Q: The target is Arabidopsis thaliana NPY3, a phototropic-responsive NPH3 family protein: DWWVEDLAELSIDLFKRVVSTIRRKGGVLPEVIGEALEVYAAKRIPGFMIQNDDNDDEEDVMEQRSLLETLVSMLPSEKQSVSCGFLIKLLKSSVSFECGEEERKELSRRIGEKLEEANVGDLLIRAPEGGETVYDIDIVETLIDEFVTQTEKRDELDCSDDINDSSKANVAKLIDGYLAEISRIETNLSTTKFITIAEKVSTFPRQSHDGVYRAIDMFLKQHPGITKSEKKSSSKLMDCRKLSPEACAHAVQNERLPLRVVVQILFFEQVR

The starting nanobody is: AVQLQASGGGFVQPGGSLRLSCAASGFTFSNYDMGWFRQAPGKEREFVSAISGSGYSTYYADSVKGRFTISRDNSKNTVYLQMNSLRAEDTATYYCAAPWGYESDEYDYWGQGTQVTVSS

Modelled complex:
Amino acid sequence: DWWVEDLAELSIDLFKRVVSTIRRKGGVLPEVIGEALEVYAAKRIPGFMIQNDDNDDEEDVMEQRSLLETLVSMLPSEKQSVSCGFLIKLLKSSVSFECGEEERKELSRRIGEKLEEANVGDLLIRAPEGGETVYDIDIVETLIDEFVTQTEKRDELDCSDDINDSSKANVAKLIDGYLAEISRIETNLSTTKFITIAEKVSTFPRQSHDGVYRAIDMFLKQHPGITKSEKKSSSKLMDCRKLSPEACAHAVQNERLPLRVVVQILFFEQVR
Amino acid sequence: AVQLQASGGGFVQPGGSLRLSCAASGFTFSNYDMGWFRQAPGKEREFVSAISGSGYSTYYADSVKGRFTISRDNSKNTVYLQMNSLRAEDTATYYCAAPWGYESDEYDYWGQGTQVTVSS
């Protein structure tokens, strides 16, 4: 809407007053309020569209933190009012500007409601300085936990199973891709962490386990120091019967896999 | 079946630009790394560029760094190669490829090539 661009010129205090007044009067959809917040954030928060080092001035960080916390407080509660991509950008900014835990918790809850809409790149959120990893893996666990918790509540309330299955399938695909990417990047990723994340979505529907296999293979390649027991544990995440013929052809030549797994794949290929 | 179809090649003068596209089908595109390779007549196929499934990680051969940019659009199942500041030695057939695994050195699926000719 035309007034959205004009509001982005206002100070945060005036912006908040105007938006609050518009909401009280009604007649404006929550999606329009969400758009106004997104346009404002894009214009007034340096680096909002790109997570980078432009924001490392300490004085700018404190001012941007306050602005960001105000914007989060203004988010409409309606699920459809804001996109998952916008929420993830807010979460990324909240890490960069060291926003309070309550704001991060609310963002995580909202992102969990819409996690199936995310891409792997959205989940690559830089860890706080001084951490052992480049990317914050714990925050992604929280997002997955929020999604799982909410889908379990919907299952208990006998909501539509078709919608939940589609969302679960998309999240499984997302997390398989995420595990592959983080395994390639993070030399310090423990076997326990890899398995813990994978197990959160292990029962979700998948057309095949090719994505799980690719994640396991990347993990094995990038972590050659893991024990034989750890290789066995990670390999159990996939069901060899659910591998495509293409994945089977790759896996039987894969020296990184435990011999028992290769034998199982060869057996299933023979009985096909 | 996995299908990769490269397009966008052509004739261009030195210093010019071309944008190659590779359309993919038959697999979950966003989970696959994609790569570009090229082969000039009488030479071995060589690596040009690669991009991770998410699009977050990119890789370039030293000979093309700074001139070529790889990108992807997962909503369109397409990977791109923007080639700027083209030189005569860039003349080759360009192939897109996908590894089965996450690694760029194990490419199992190959597209039909598209010819790029750089000549004055």
């Amino acid at each position: 809407d035309w007034w959205v661009e004009d509001l982005a010129e206002l100070s945060i205090d005036l912006f908040k007053r105007v938006v609050s007044t518009i909401r009280r009067k009604g007649g404006v959809l929550p999606e329009v309020i969400g758009e106004a917040l997104e346009v404002y954030a894009a214009k007034r928060i340096p680096g909002f569209m790109i997570q980078n080092d432009d924001n490392d001035d300490e004085e700018d960080v404190m001012e941007q933190r306050s602005l960001l916390e105000t914007l989060v407080s203004m988010l409409p509660s309606e699920k459809q009012s804001v996109s998952c991509g916008f929420l993830i950008k807010l979460l990324k900014s909240s890490v960069s500007f060291e926003c309070g835990e309550e704001e991060r918790k609310e963002l995580s809850r909202r992102i969990g409601e819409k996690l199936e809409e995310a891409n792997v790149g959205d989940l690559l959120i830089r860890a706080p300085e001084g951490g052992e990893t480049v990317y914050d893996i714990d925050i992604v666990e929280t997002l997955i936990d929020e999604f799982v918790t909410q889908t379990e509540k919907r299952d208990e309330l006998d909501c539509s199973d078709d919608i939940n299955d589609s969302s679960k399938a998309n999240v499984a695909k997302l997390i398989d891709g995420y595990l592959a990417e983080i395994s390639r990047i993070e030399t310090n990723l423990s076997t326990t962490k890899f398995i813990t994340i994978a197990e959160k979505v292990s029962t979700f529907p998948r057309q095949s386990h090719d994505g799980v296999y690719r994640a396991i293979d990347m993990f094995l390649k990038q972590h050659p120091g893991i024990t034989k027991s750890e290789k066995k544990s990670s390999s159990k995440l996939m069901d060899c019967r659910k591998l495509s013929p293409e994945a089977c052809a790759h896996a039987v030549q894969n020296e990184r896999l435990p011999l028992r797994v290769v034998v199982q794949i060869l057996f299933f290929e023979q009985v096909r | 079946a996995v299908q990769l179809q490269a397009s966008g090649g052509g004739f261009v003068q030195p210093g010019g630009s071309l944008r190659l596209s590779c359309a993919a089908s038959g697999f979950t595109f966003s989970n696959y790394d994609m790569g570009w390779f090229r082969q000039a007549p009488g030479k071995e196929r060589e690596f040009v560029s690669a991009i991770s499934g998410s699009g977050y990680s990119t890789y370039y051969a030293d000979s093309v760094k700074g001139r070529f940019t790889i990108s992807r659009d997962n909503s369109k199942n397409t990977v791109y190669l923007q080639m700027n500041s083209l030189r005569a030695e860039d003349t080759a057939t360009y192939y897109c490829a996908a590894p089965w695994g996450y690694e760029s050195d194990e490419y199992d699926y190959w597209g039909q090539g598209t010819q790029v000719t750089v000549s004055s």

What is the site like?

A: It is mostly helical. Numbered sequentially along each chain, with no antibody scheme, the target offers charged residues such as Lys173, Glu181, Arg184, Arg214 and Lys221, alongside Leu124, Ile185, Tyr213 and Met218. All structures and outcomes here are computed, with nothing measured in a lab. The starting nanobody, our first reference, has no reliable placement on the target.

Q: What does Asp105Tyr in the binder's CDR3 do?

A: Asp105 has no contacts to assign, and the mutation is predicted to leave binding equally poor. The nanobody still cannot be placed, so the reference stays.

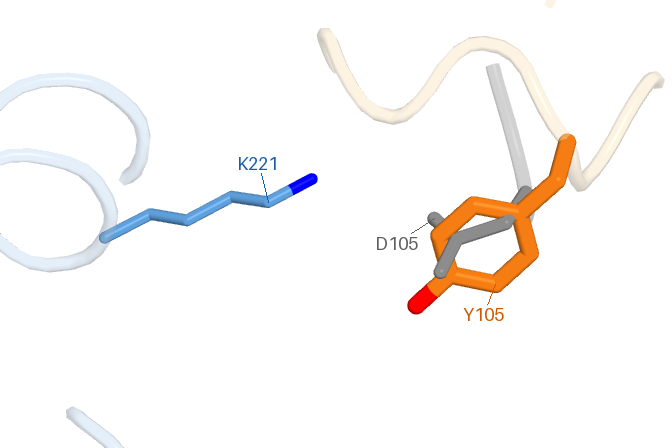
Asp105Tyr is shown with target Lys221, with the old side chain gray, the new one orange and the target blue. Each close-up shows one of several predicted models, with close polar atoms joined by dashes; the description keeps to bonds found in a majority of the models.

Q: What about Ser30Asp in CDR1, Tyr59Trp in CDR2 and Trp100Phe in CDR3?

A: The old residues have no dependable partners. Expected affinity is unchanged, the placement remains uncertain, and nothing is kept.

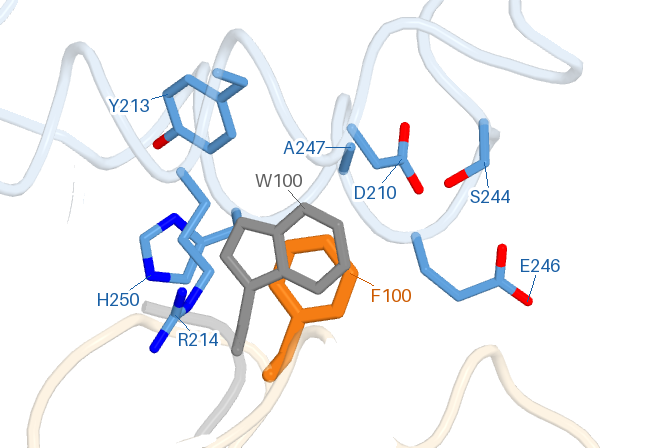
Trp100Phe is shown with target Tyr213, Arg214, Ala247 and His250.

Q: And Trp100Phe with Gly53Asn and Tyr56Trp in CDR2?

A: Again the original contacts are unknown. Predicted binding is no better, no clear pose emerges, and the start remains the reference.

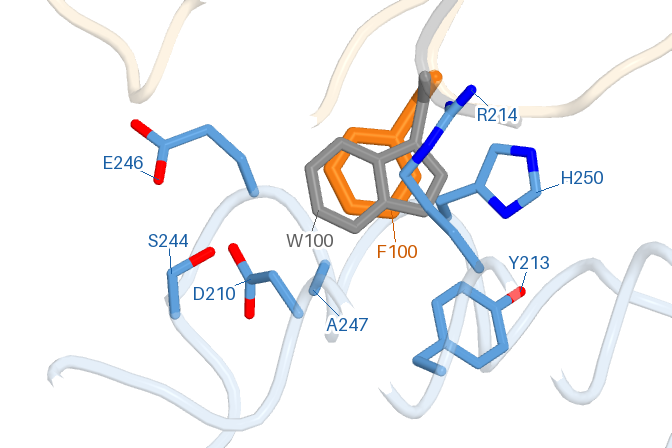
Trp100Phe appears near target Asp210, Tyr213, Arg214 and His250.

Q: How do Thr28Glu in CDR1, Ser30Asp and Trp100Phe fare together?

A: These positions also begin without defined contacts. The variant is predicted to boost binding greatly and becomes the reference. Glu28 lies against target Gln207 and hydrogen-bonds to Ser208, though near the like-charged Asp210. Asp30 forms a salt bridge with target Lys173. Phe100 nestles among target Tyr213, Glu246, Ala247 and His250, its backbone hydrogen-bonding to His250.

Charge pairing and aromatic packing plausibly anchor both loops. Yet Asp30 and Phe100 bring no gain alongside Thr28 and Trp59, so the credit belongs to the combination.

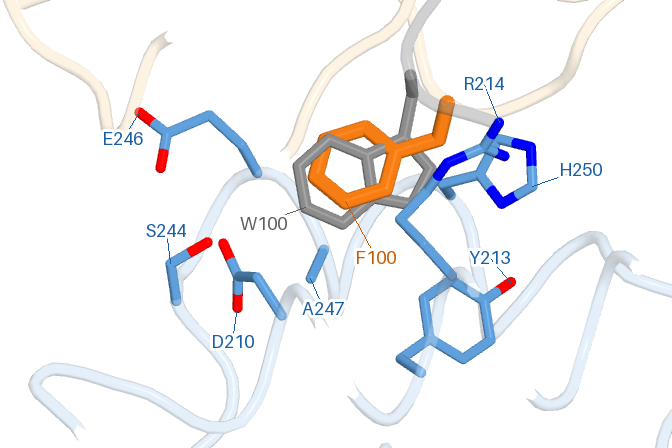
Trp100Phe is drawn with target Tyr213, Glu246, Ala247 and His250.

Q: What happens with Gly26Lys, Glu28Pro and Asn31Asp in CDR1, plus Tyr56Lys?

A: Gly26 grazes target Glu246, Glu28 engages Gln207 and Ser208, and Asn31 rests on Gly211. Tyr56 covers target Gly121 and Leu124 and hydrogen-bonds to Tyr135. This variant is expected to reduce affinity sharply and is dropped. With no reliable pose left, the cause is uncertain, but proline cannot make glutamate's hydrogen bonds, and lysine replaces a ring with a charge on a nonpolar patch.

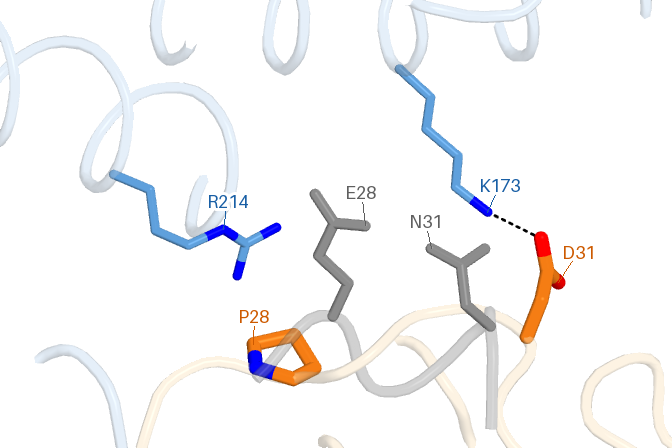
Glu28Pro and Asn31Asp are shown with target Lys173 and Arg214, the old binder laid onto the new pose.

Q: What of Glu28Thr with Pro99Gln, Tyr102Trp, Ser104Pro and Asp105Ser in CDR3?

A: Glu28 has the contacts just described, and Tyr102 leans on target Met218 and Lys221. The others have no lasting partner. The set is expected to enhance affinity and becomes the reference.

Trp102 keeps that packing, reaches target Arg184 and makes a backbone hydrogen bond to Lys221. Gln99 and Pro104 only brush the target, while Thr28 and Ser105 make no stable contact. Binder Phe100 gains a backbone hydrogen bond to target Arg214, and binder Glu103 a salt bridge to Lys221, although binder Val2, Asn31 and Tyr32 lose contacts. A better-seated CDR3 may outweigh those losses, but no mutation is isolated.

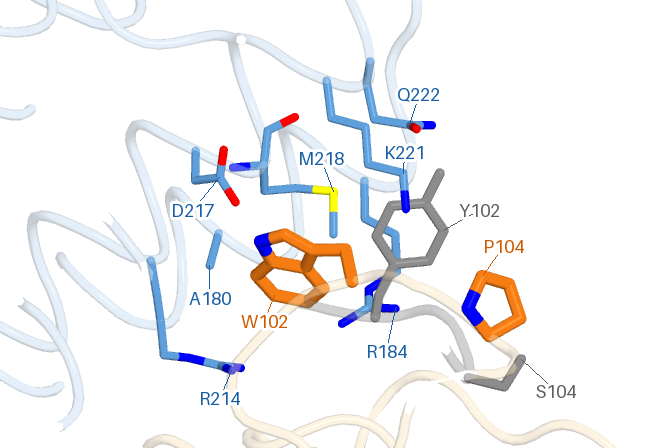
Tyr102Trp and Ser104Pro are shown with target Arg184, Arg214, Met218 and Lys221.

Q: How about Tyr32Asp in CDR1 with Ser52His and Ser57Ala in CDR2?

A: Tyr32 skims target Arg214 and Glu246, and both serines hydrogen-bond to target Glu181. The variant is predicted to diminish binding severely, so the reference stands. No trustworthy pose remains. Removing the small hydroxyl groups that suit Glu181's carboxylate is a likely cause, though Asp32 may contribute.

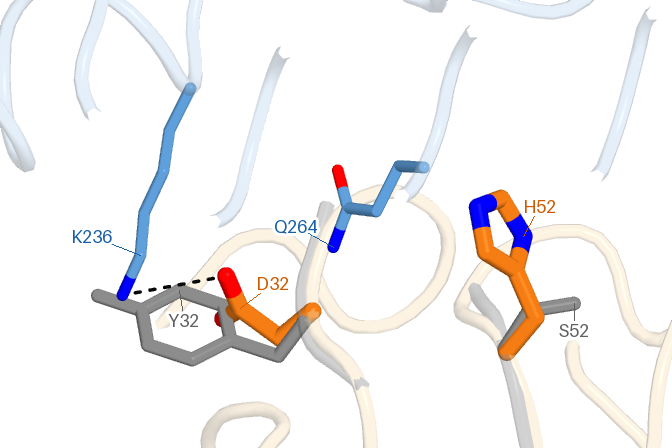
Ser52His and Tyr32Asp appear with target Lys236 and Gln264, the old binder superposed on the new pose.

Q: And Tyr32Glu, Tyr56Val, Phe100Gln and, in CDR3, Gly101Lys?

A: Tyr32 has those light contacts, and Gly101 just reaches target His250. Tyr56 lies across target Gly121, Leu124, Glu181 and Ile185 and bonds to Tyr135. Phe100 sits among target Asp210, Tyr213, Arg214, Ala247 and His250. These mutations are expected to reduce affinity greatly and are discarded. The nanobody loses its defined placement, perhaps because valine and glutamine cannot replace broad aromatic surfaces, although the new charges could also matter.

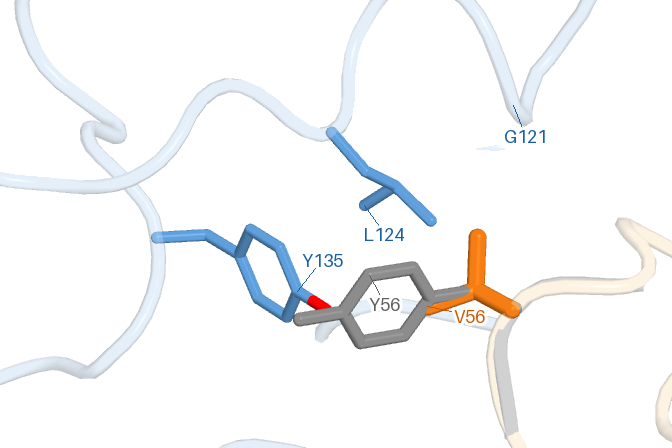
Tyr56Val is shown with target Gly121, Leu124 and Tyr135, the old binder overlaid on the new pose.

Q: What comes of Thr28Asp, Ala50Ser in CDR2, and Trp102Tyr and Asp108Gln in CDR3?

A: Of the old residues, only Trp102 holds the target steadily, at Arg184, Met218 and Lys221. This variant is predicted to boost binding substantially and becomes the reference. Tyr102 fits against target Arg214, Asp217, Met218 and Lys221, retains the backbone bond to Lys221 and hydrogen-bonds to Arg214's backbone. Asp28 grazes target Lys173, binder Asn31 now meets target Asp210, and Ser50 and Gln108 have no regular partners.

Tyrosine's hydroxyl may suit this helix, and Asp28 may favor the nearby positive charge, but their shares cannot be separated.

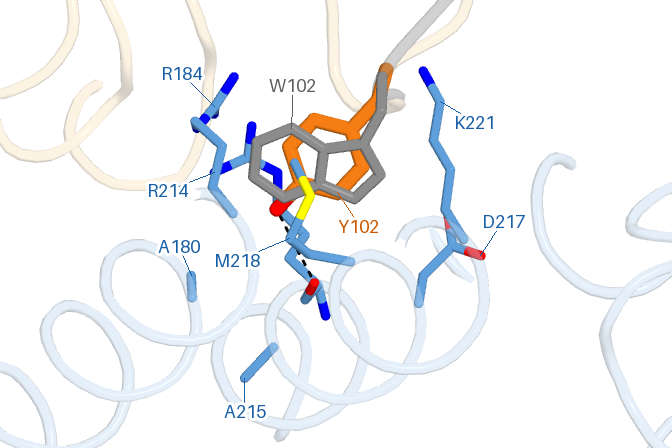
Trp102Tyr is drawn with target Arg214, Asp217, Met218 and Lys221.

Q: What does Gly35Asn in CDR1 do alone?

A: Gly35 has no persistent target contact. Expected affinity is about the same, so the reference stays. Asn35 finds no partner either. Binder Ser57 gains contact with target Arg184, and binder Glu106 a hydrogen bond to His250, without evident benefit.

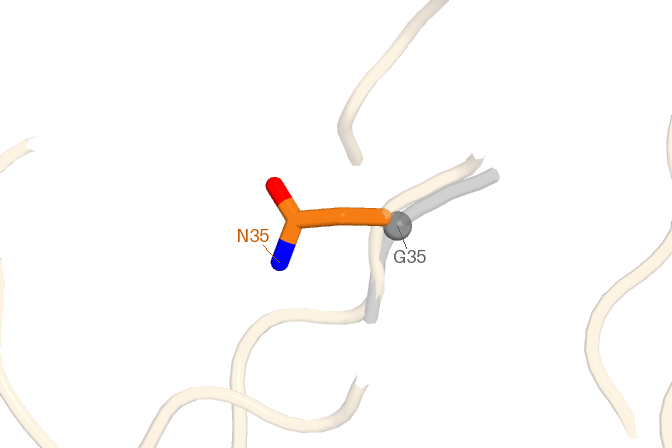
Gly35Asn is shown with no target residue close enough to draw.

Q: What about Asp28Glu, Gly53Ser and Tyr59Trp?

A: Asp28 brushes target Lys173, Gly53 has no stable partner, and Tyr59 hydrogen-bonds to target Arg184. Predicted binding hardly moves, and the reference is retained. Glu28 hydrogen-bonds to target Gln207 and Ser208 but approaches Asp210, Ser53 bonds to target Arg214, and Trp59 rests on Arg184. Binder Asp33 loses its salt bridge to Arg184, and Tyr56 its contact with target Ile185, so gains and losses may cancel.

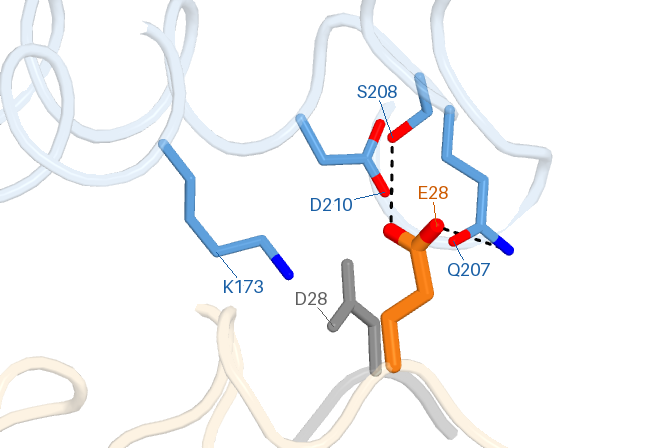
Asp28Glu appears with target Lys173, Gln207, Ser208 and Asp210.

Q: And Asp30Glu, Gly53Ser and Tyr56Trp?

A: Asp30 packs and pairs with target Lys173, Gly53 is unengaged, and Tyr56 spans the patch around target Leu124. Affinity is expected to stay roughly level, leaving the reference in place. Glu30 preserves the salt bridge, and Ser53 bonds to target Arg214. Trp56 keeps most of the packing but loses target Ile185 and the Tyr135 hydrogen bond. Conserving the acid and the ring seems sufficient here.

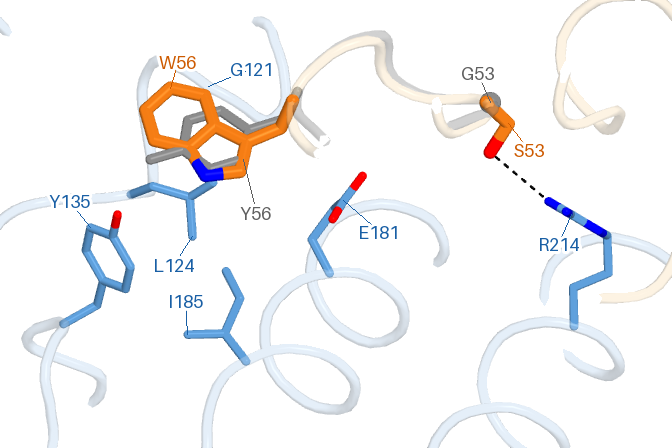
Tyr56Trp and Gly53Ser are shown with target Leu124, Tyr135, Glu181, Ile185 and Arg214.

Q: How does Gly53Thr fare by itself?

A: Gly53 has no contact to lose. The mutation is predicted to diminish binding slightly and is not kept. Thr53 only skims target Arg214. Binder Ser57 gains contact with target Arg184, while binder Asn31 leaves target Asp210. The branched side chain may nudge the neighboring loops.

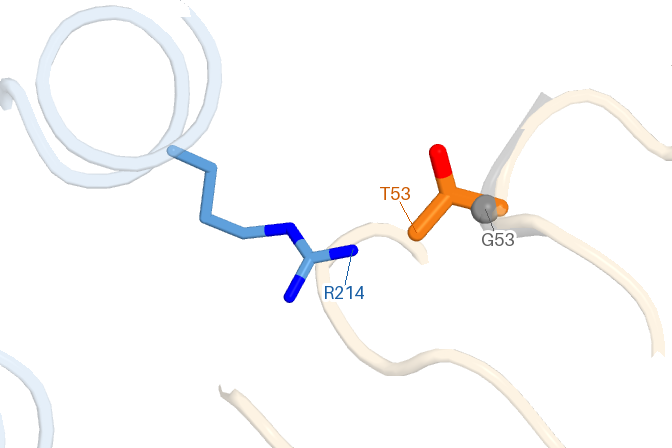
Gly53Thr is drawn with target Arg214.

Q: What about Gly35Ala with Gly53Ser?

A: Neither glycine consistently touches the target. The pair is expected to reduce affinity, so the reference holds. Ala35 has no partner, and Ser53 again hydrogen-bonds to target Arg214. The contacts do not explain the decline, especially as Asn35 and Ser53 each occur in neutral variants.

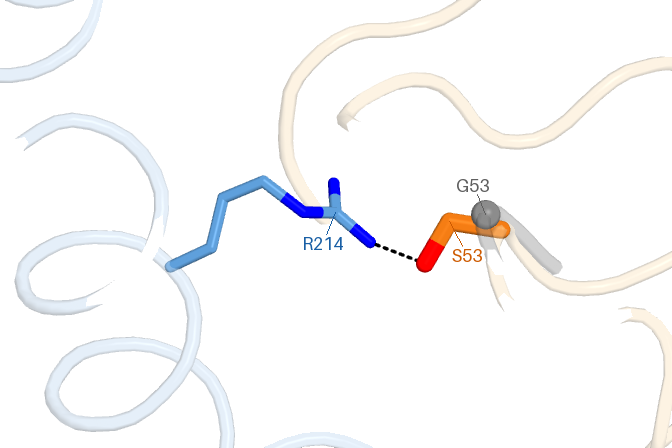
Gly53Ser is drawn with target Arg214.

Q: Which design is best overall?

A: It is the current reference, carrying Thr28Asp, Ser30Asp, Ala50Ser, Pro99Gln, Trp100Phe, Ser104Pro, Asp105Ser and Asp108Gln, which together are expected to enhance affinity greatly over the start: AVQLQASGGGFVQPGGSLRLSCAASGFDFDNYDMGWFRQAPGKEREFVSSISGSGYSTYYADSVKGRFTISRDNSKNTVYLQMNSLRAEDTATYYCAAQFGYEPSEYQYWGQGTQVTVSS

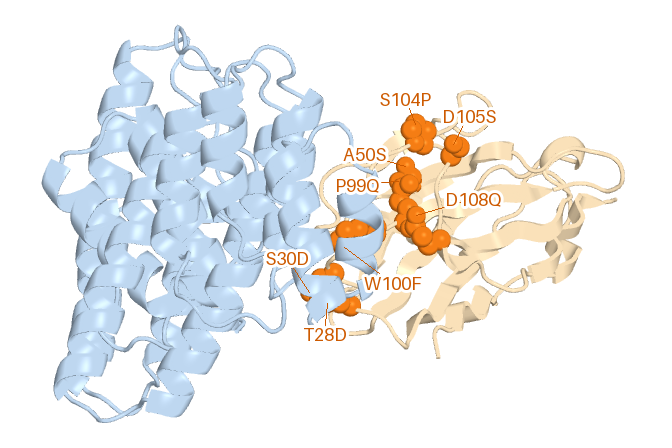
The final complex shows the target in pale blue and the binder in pale orange, with side chains that differ from the start as orange spheres.

Q: What does this target want from a binder?

A: The predictions favor aromatic rings on the binder: Phe100 against target Tyr213, Ala247 and His250, Tyr102 along the helix from Arg214 to Lys221, and Tyr56 over Leu124 and Ile185. They also favor acids facing the target's basic residues, pairing Asp30 with Lys173, Asp33 with Arg184 and Arg214, and Glu103 with Arg256. Small hydroxyl side chains at binder Ser52, Ser54 and Ser57 suit target Glu181, while binder Asn31 and Tyr59 hydrogen-bond to Arg214 and Arg184, respectively.

The predictions disfavor combinations that strip the rings from binder positions 56 and 100 or the hydroxyls from 52 and 57, although these mutations are never seen alone. They also favor leaving binder Gly35 and Gly53 as they are, since no replacement improves modelled binding, even when it adds a hydrogen bond.